A phenylalanine on a β-strand, with another just two residues away, is the most distinctive feature of this site on a putative type VI secretion system (T6SS) immunity periplasmic lipoprotein from Serratia. The binder is a nanobody, and both chains are numbered sequentially, without an antibody numbering scheme.

Target sequence: MKRIFPLAFPFLLAGCPSIGDRIPVDYPATANLRGGKVCITVQPQGDEKLAGISIYRLDEAQSRTFKFFDPLRDVAPNQCVPDEGYVFTPGQQYHFSVKLVSQKKEQAGEFPSAREFVAEFAVQQEGNQLRLEALRTPR

Starting nanobody: DVQLQASGGGSVQAGGSLRLSCVASQNIYSFFWMGWYRQVPGSQRERVALIMDDNTDYAGSVEGRFTISRDNAKNSIYLQMNNLKPEDSAVYYCRALGSGSYWGQGTQVTVSS

Backbone model:
């Protein structure tokens, strides 16, 4: 059973700059527990800085929490992305999006100059502790 | 290859109003956020207002006087500027952030005392 090619046709169209297509690519963010709280980490490259976050419950996608970071904020691979005090409710599932921007690429007119990192995860209460379960996995 | 076209600038007396428009060449649902910036000669562009879905953010100097809004069906955002002051005189730029950062052409706003 190895059907294994999830379907590739749309991906073959992405990445041709002369056509003007946009690749709807996002990168995995990692959801962890740190000090008993949800901690999302990402992998910045070059001069990328944090430009914004978006958080929503999967069952309430129209009710999103956003935060803009202007000026842009530093971000490191082992640092929790700020969630601005967002309250994660046990028993719920979340989409956490992190937007990083390269000012160097932006000023040079390079495309893409921004990347989105996404974690989708479930929050469970087990006794007095939280537990996270990733809902997105590559493949 | 996203194009943003800003318009609606002009000259007004202090206390007057203007409405800026910015039309995108694509569906604006695909952007993370859009907004308005302004620049006077010799200064860097400064944020005026940002919009993402139902959330807005304003610079303190314009809060209460300016209102950003969007119309998804027209792929547009707007900036309603009321009670204009000479200090609001600048070139106004719209911006969209998606897979890249896109800027429109500037539109001049001039407020006479």
């Amino acid at each position: 059973m190895k059907r294994i090619f999830p379907l590739a046709f749309p991906f073959l169209l992405a990445g041709c700059p002369s056509i003007g297509d946009r690749i709807p690519v996002d990168y995995p963010a990692t959801a962890n527990l740190r000090g008993g709280k949800v901690c999302i980490t990402v992998q910045p490259q070059g001069d990328e800085k944090l430009a914004g976050i978006s958080i929503y419950r999967l069952d309430e996608a129209q009710s999103r929490t956003f935060k803009f970071f202007d000026p842009l904020r530093d971000v490191a691979p082992n640092q929790c992305v700020p969630d601005e005090g967002y309250v994660f409710t046990p028993g719920q599932q979340y989409h956490f999006s992190v937007k990083l921007v390269s000012q160097k690429k932006e000023q040079a007119g390079e495309f893409p100059s921004a990347r989105e990192f996404v974690a989708e995860f479930a929050v469970q209460q087990e006794g007095n502790q939280l537990r996270l379960e990733a809902l997105r996995t590559p493949r | 290859d996203v194009q943003l076209q800003a318009s609606g600038g002009g000259s007004v007396q202090a206390g007057g109003s203007l409405r800026l428009s910015c039309v995108a060449s694509q569906n604006i649902y695909s952007f993370f956020w859009m907004g308005w910036y302004r620049q006077v000669p010799g200064s860097q562009r400064e944020r005026v207002a940002l919009i993402m879905d139902d959330n807005t953010d304003y610079a303190g100097s314009v809060e209460g006087r300016f209102t950003i809004s969007r119309d998804n069906a027209k792929n547009s955002i707007y900036l309603q500027m009321n009670n204009l002051k000479p200090e609001d005189s600048a070139v106004y730029y719209c911006r969209a952030l998606g897979s890249g950062s896109y800027w429109g052409q500037g539109t001049q706003v001039t407020v006479s005392s």

Nothing here is measured in the lab: the structures are computed, and every effect is judged from the predicted interface. Each mutant is built on and compared with the reference, the best design so far. The first reference is the starting nanobody, which has no reliably predicted position on the target.

## Mutant 1

The substitutions p.Phe32Ser in CDR1 and p.Asp57Leu in CDR2 replace two residues with no known partners. Binding-wise, the variant is predicted to be impaired. Its placement is also uncertain, and the loss could come from either the missing ring or the missing charge.

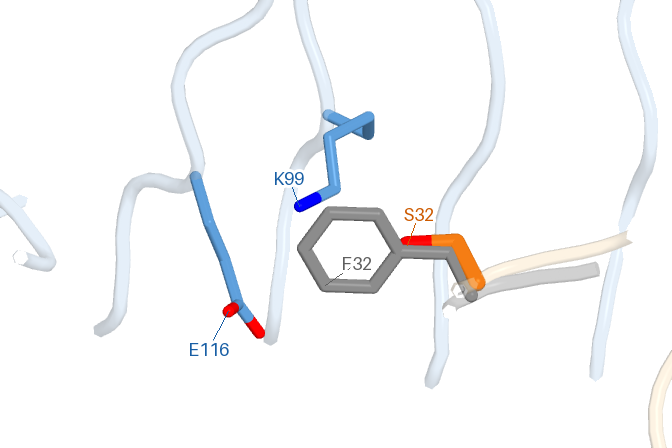
Close-up of p.Phe32Ser with target Lys99 and Glu116, showing the old side chain in gray, the new one in orange and target residues in blue. These views use one predicted model apiece and draw its polar contacts as dashes; only those that persist from model to model count as bonds in the text.

## Mutant 2

In CDR3, p.Leu97Glu and p.Ser99Asp put acids at two positions without assigned contacts. With this pair, predicted binding weakens. No dependable pose emerges. Two nearby carboxylates may be costly to bury, but their effects cannot be separated.

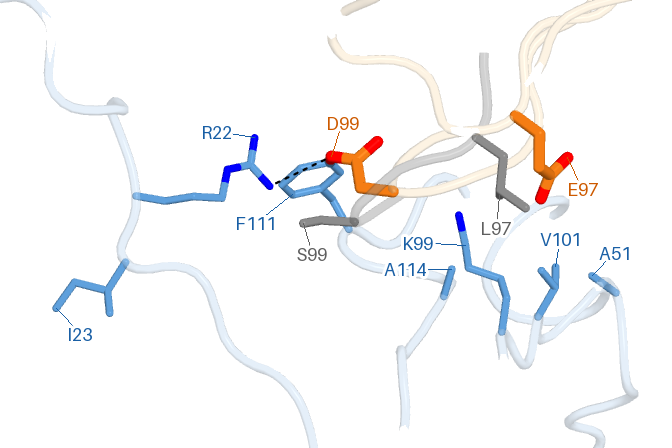
The substitutions p.Leu97Glu and p.Ser99Asp, with target residues including Arg22, Lys99 and Phe111.

## Mutant 3

The substitution p.Tyr102Gly removes a CDR3 ring whose contacts are unknown. The predicted consequence is weakened binding. The complex stays unresolved, though glycine offers less packing surface and more backbone freedom, either of which might hurt.

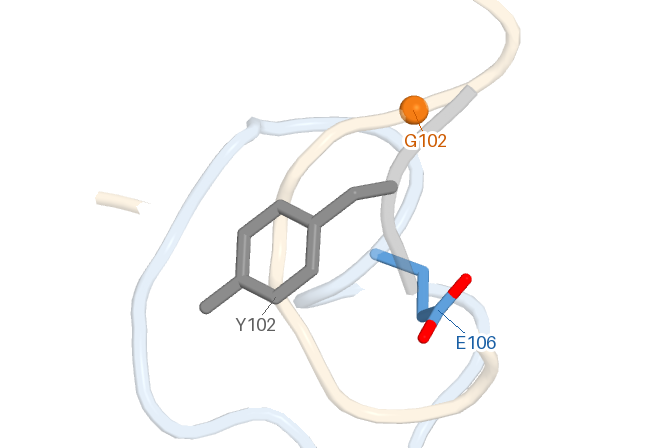
The p.Tyr102Gly site and target Glu106, with the old binder laid onto the new pose.

## Mutant 4

In CDR2, p.Asn55His trades an amide of undetermined role for an imidazole. The variant behaves in the model as a binder equivalent to the reference. Both side chains can form hydrogen bonds, but neither gives a settled pose.

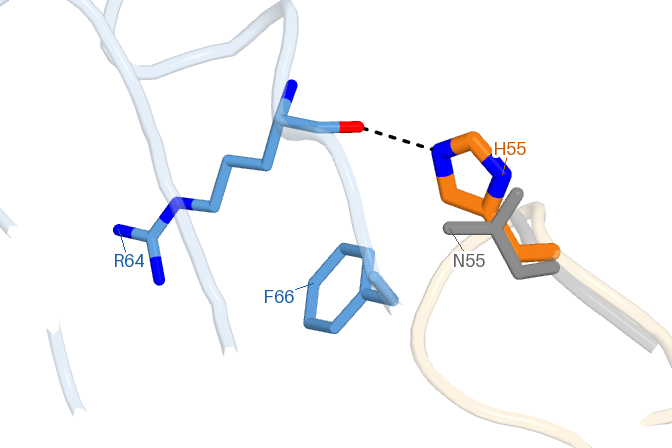
The p.Asn55His substitution with target Arg64 and Phe66.

## Mutant 5

Here p.Asp57Glu lengthens a CDR2 acid and p.Tyr102Trp enlarges a CDR3 ring, neither with established contacts. Binding-wise, the variant is predicted to be about unchanged. Docking remains uncertain. Both substitutions preserve the original chemistry, which may explain why they are tolerated.

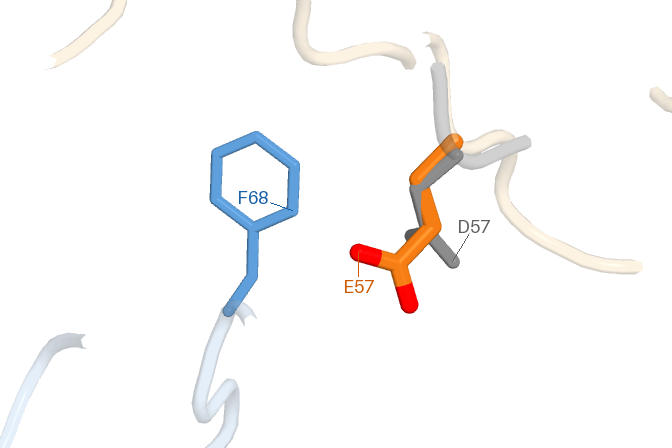
The p.Asp57Glu substitution with target Phe68.

## Mutant 6

This mutant combines p.Phe32Ile in CDR1 with p.Ser99Asp in CDR3, where the old residues cannot be placed against the target. With these substitutions, predicted binding holds steady. There are no trustworthy new contacts, but binder Asp99 seems tolerable in this setting, which casts some suspicion on p.Leu97Glu in mutant 2.

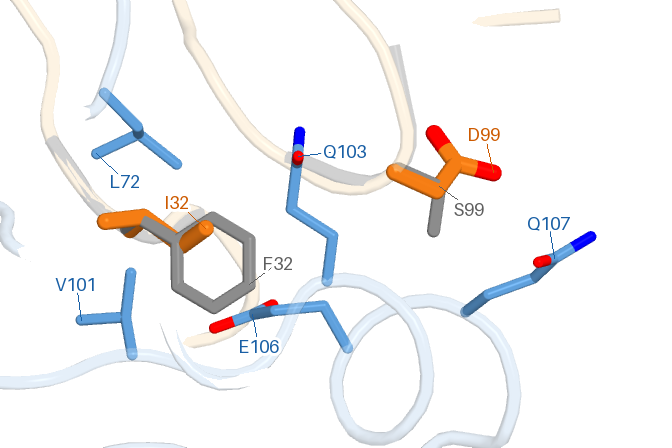
The substitutions p.Phe32Ile and p.Ser99Asp with target residues including Val101, Gln103 and Glu106, the old binder laid onto the new pose.

## Mutant 7

In CDR1, p.Trp33Gln swaps an indole with no identified partner for a flexible amide. The consequence is weakened binding in the prediction. The pose is too uncertain to show why.

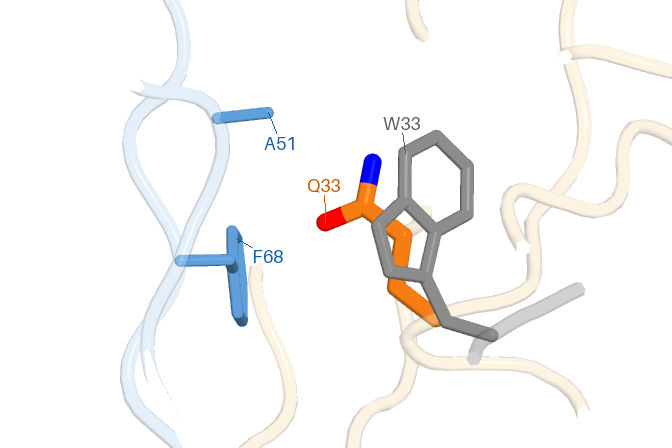
The p.Trp33Gln substitution with target Ala51 and Phe68.

## Mutant 8

The pair p.Phe32His in CDR1 and p.Met52Leu in CDR2 alters two hydrophobic residues whose contacts are undefined. The variant is expected to bind about as well as the reference. It too lacks a reliable pose. Roughly conserving size at both positions may leave the surface much as it was.

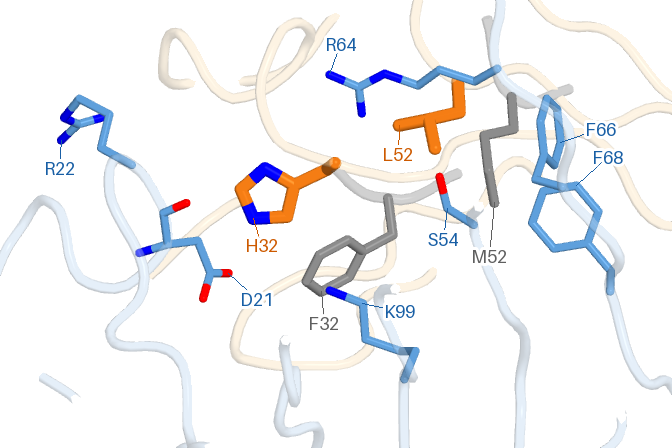
The substitutions p.Phe32His and p.Met52Leu, with target residues including Arg64, Phe66 and Phe68.

## Mutant 9

With p.Phe32Tyr and p.Ser99Tyr, tyrosines enter CDR1 and CDR3 at positions without known partners. Binding-wise, the modelled result is essentially unchanged, and no clear interface forms. Binder position 32 has now accepted isoleucine, histidine and tyrosine, but serine accompanied a loss. This hints at a need for bulk, although each of those mutants carries a second substitution.

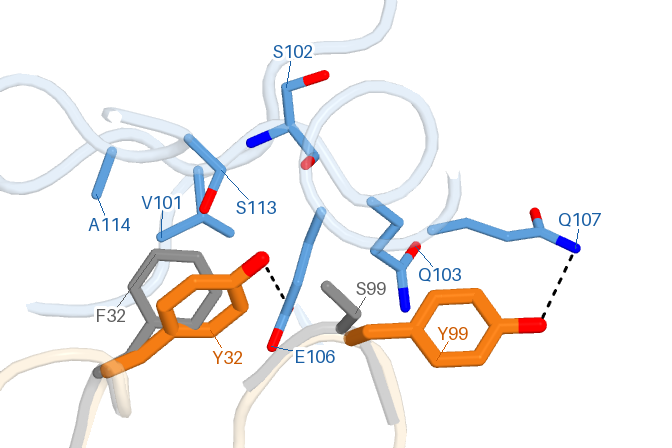
The substitutions p.Phe32Tyr and p.Ser99Tyr with target residues including Val101, Glu106 and Ser113, the old binder laid onto the new pose.

## Mutant 10

In CDR3, p.Leu97Phe adds a ring and p.Tyr102Asp replaces one with an acid; what the old residues touch is unresolved. With these changes, computed binding weakens. Contacts remain unassignable. The loss of binder Tyr102 is a plausible cause given mutant 3, but Phe97 may contribute.

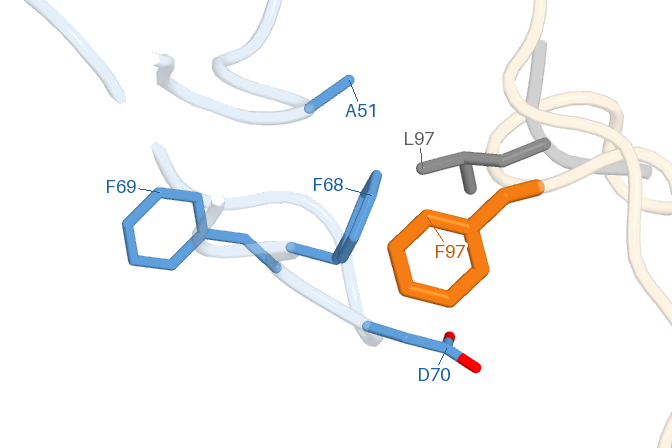
The p.Leu97Phe site with target Ala51, Phe68, Phe69 and Asp70, the old binder laid onto the new pose.

## Mutant 11

The substitutions p.Asp54Ser in CDR2 and p.Tyr102Val in CDR3 shrink two side chains with no dependable contacts. The expected consequence is weakened binding, again without a settled pose. Ser54 could share the blame, but glycine, aspartate and valine at binder position 102 all accompany losses while tryptophan does not, suggesting that an aromatic ring matters there.

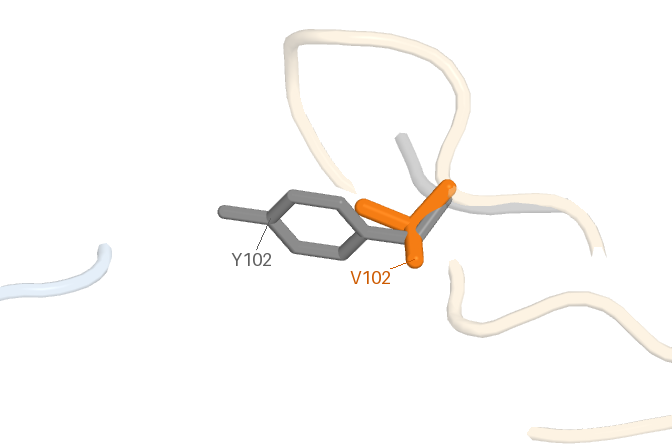
The p.Tyr102Val site, with the old binder laid onto the new pose and no target residue close enough to draw.

## Mutant 12

In CDR2, p.Met52Phe introduces a ring and p.Asp53Arg reverses a charge, at positions whose partners are unknown. The variant behaves computationally much like the reference. Its placement stays uncertain, so this says little about what either position would need in a formed interface.

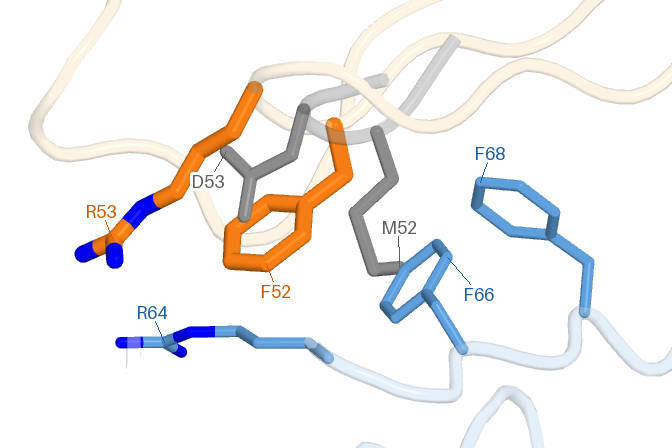
The substitutions p.Met52Phe and p.Asp53Arg with target Arg64, Phe66 and Phe68.

## Mutant 13

In CDR3, p.Ser99Asp and p.Ser101Val replace two serines without assigned contacts. Binding-wise, the variant is predicted to be improved, and it becomes the reference.

A credible pose now appears. Binder Asp99 forms a salt bridge with target Arg22, rests against Phe111 and makes backbone-to-backbone hydrogen bonds with Ser113 and Ala114. Binder Val101 packs against target Val101 and Glu106. Charge pairing and added nonpolar surface may together anchor the loop. Asp99 brought no gain with other partners in mutants 2 and 6, but the valine is never tested alone, so credit stays with the pair.

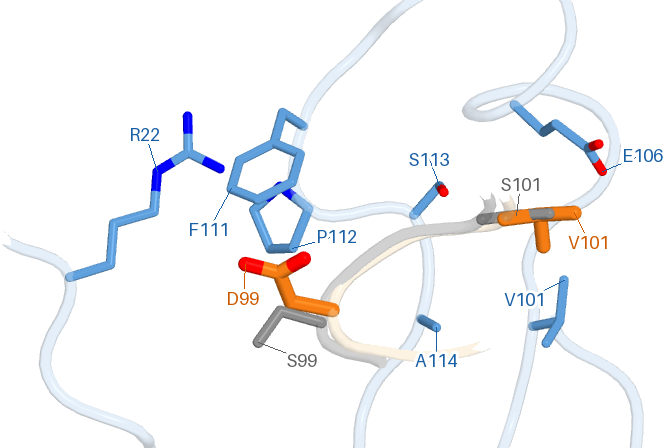
The substitutions p.Ser99Asp and p.Ser101Val, with target residues including Arg22, Val101, Glu106 and Phe111.

## Mutant 14

This mutant adds p.Trp33Phe in CDR1 and p.Asn55Gln in CDR2. In the reference, binder Trp33 lies against target Phe68, while binder Asn55 touches Phe66 and hydrogen-bonds to the Arg64 backbone. With the two substitutions, predicted binding holds steady, and neither is kept.

Phe33 retains the Phe68 contact. Gln55 keeps both asparagine interactions and adds a hydrogen bond to the target Phe66 backbone. The extra bond brings no evident net benefit, perhaps because it only replaces one with water.

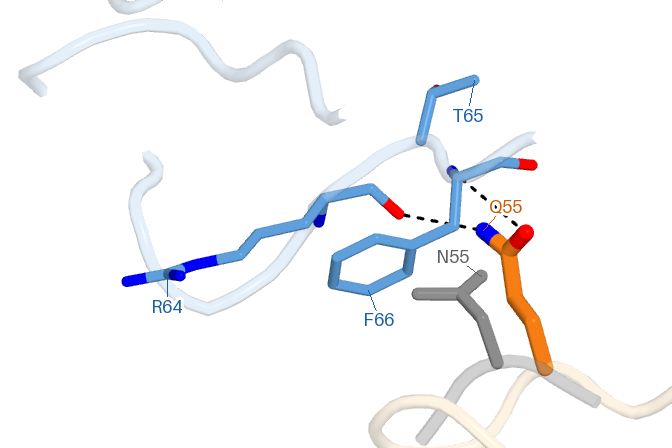
The p.Asn55Gln substitution with target Arg64, Thr65 and Phe66.

## Mutant 15

The substitutions p.Trp33Asn and p.Asn55Thr revisit the same binder residues, Trp33 on target Phe68 and Asn55 on Phe66 and the Arg64 backbone. The predicted consequence is greatly strengthened binding, and both carry into the new reference.

Asn33 still touches Phe68, and Thr55 packs on Phe66 without the Arg64 hydrogen bond. The pose shifts: binder framework residue Arg47 gains a salt bridge with target Asp70, and binder Asp53 meets Phe66. More compact side chains may let the nanobody settle differently over the two rings. Neither substitution is isolated, and the loss with p.Trp33Gln in the starting design warns that removing the indole is not enough in every setting.

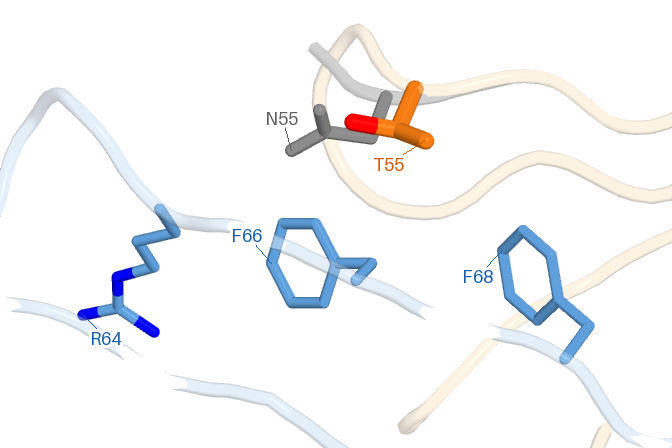
The p.Asn55Thr substitution with target Arg64, Phe66 and Phe68.

## Mutant 16

In CDR2, p.Met52Ala shortens a side chain that packs against target Phe66 and Phe68. The variant behaves in the model as a greatly improved binder and becomes the reference.

Ala52 still touches both rings, and the pose shifts again. Binder Phe32 gains contacts with Phe66 and Phe68, and binder Asp53 forms a salt bridge with target Arg64. The methionine probably held its neighbors away from the target. Leucine and phenylalanine at this position, which brought no gain in earlier paired mutants, would not free that space.

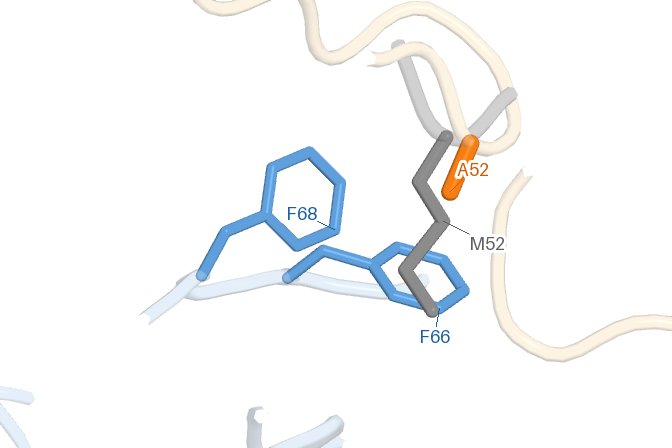
The p.Met52Ala substitution with target Phe66 and Phe68.

## Resulting design and target preferences

Mutant 16 is the best design overall, carrying p.Trp33Asn, p.Met52Ala, p.Asn55Thr, p.Ser99Asp and p.Ser101Val. Its interface is confidently modelled, and its predicted binding is far better than that of the start.

Final nanobody: DVQLQASGGGSVQAGGSLRLSCVASQNIYSFFNMGWYRQVPGSQRERVALIADDTTDYAGSVEGRFTISRDNAKNSIYLQMNNLKPEDSAVYYCRALGDGVYWGQGTQVTVSS

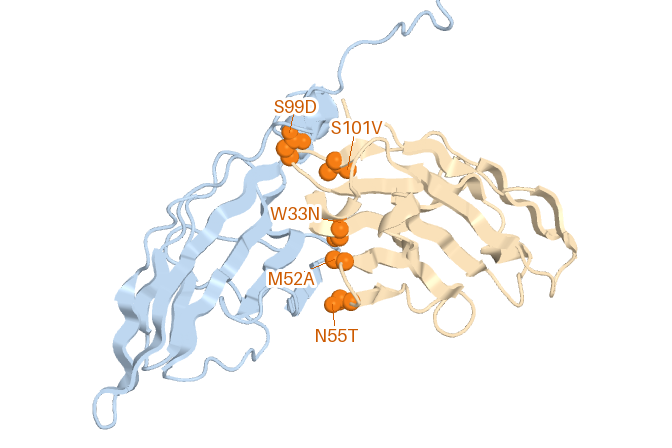
The whole final complex, with the target in pale blue, the binder in pale orange and side chains that differ from the start as orange spheres.

The predictions favor a close fit around target Phe66 and Phe68. Binder Phe32 supplies a large packing group, Ala52 and Thr55 fit compactly against both rings, and Asn33, Leu50 and Asp57 also touch Phe68. Complementary charges flank this patch, with binder Asp53 pairing with target Arg64 and binder Arg47 with target Asp70, which also hydrogen-bonds to binder Tyr37.

In CDR3, the models favor Asp99 together with Val101. Binder Asp99 keeps its backbone bonds to target Ser113 and Ala114, although its Arg22 salt bridge is absent from the final interface. Binder Val101 and framework Trp103 meet target Glu106. Hydrophobic binder Leu97 lies against target Lys99 and Val101, and aromatic binder Tyr102 against target Phe111.

The predictions argue against bulk at binder position 52 and against losing the ring at 102. More tentatively, they disfavor serine at 32 and replacing Leu97. The largest computed gains come with smaller side chains and a shifted pose that brings neighboring residues into contact.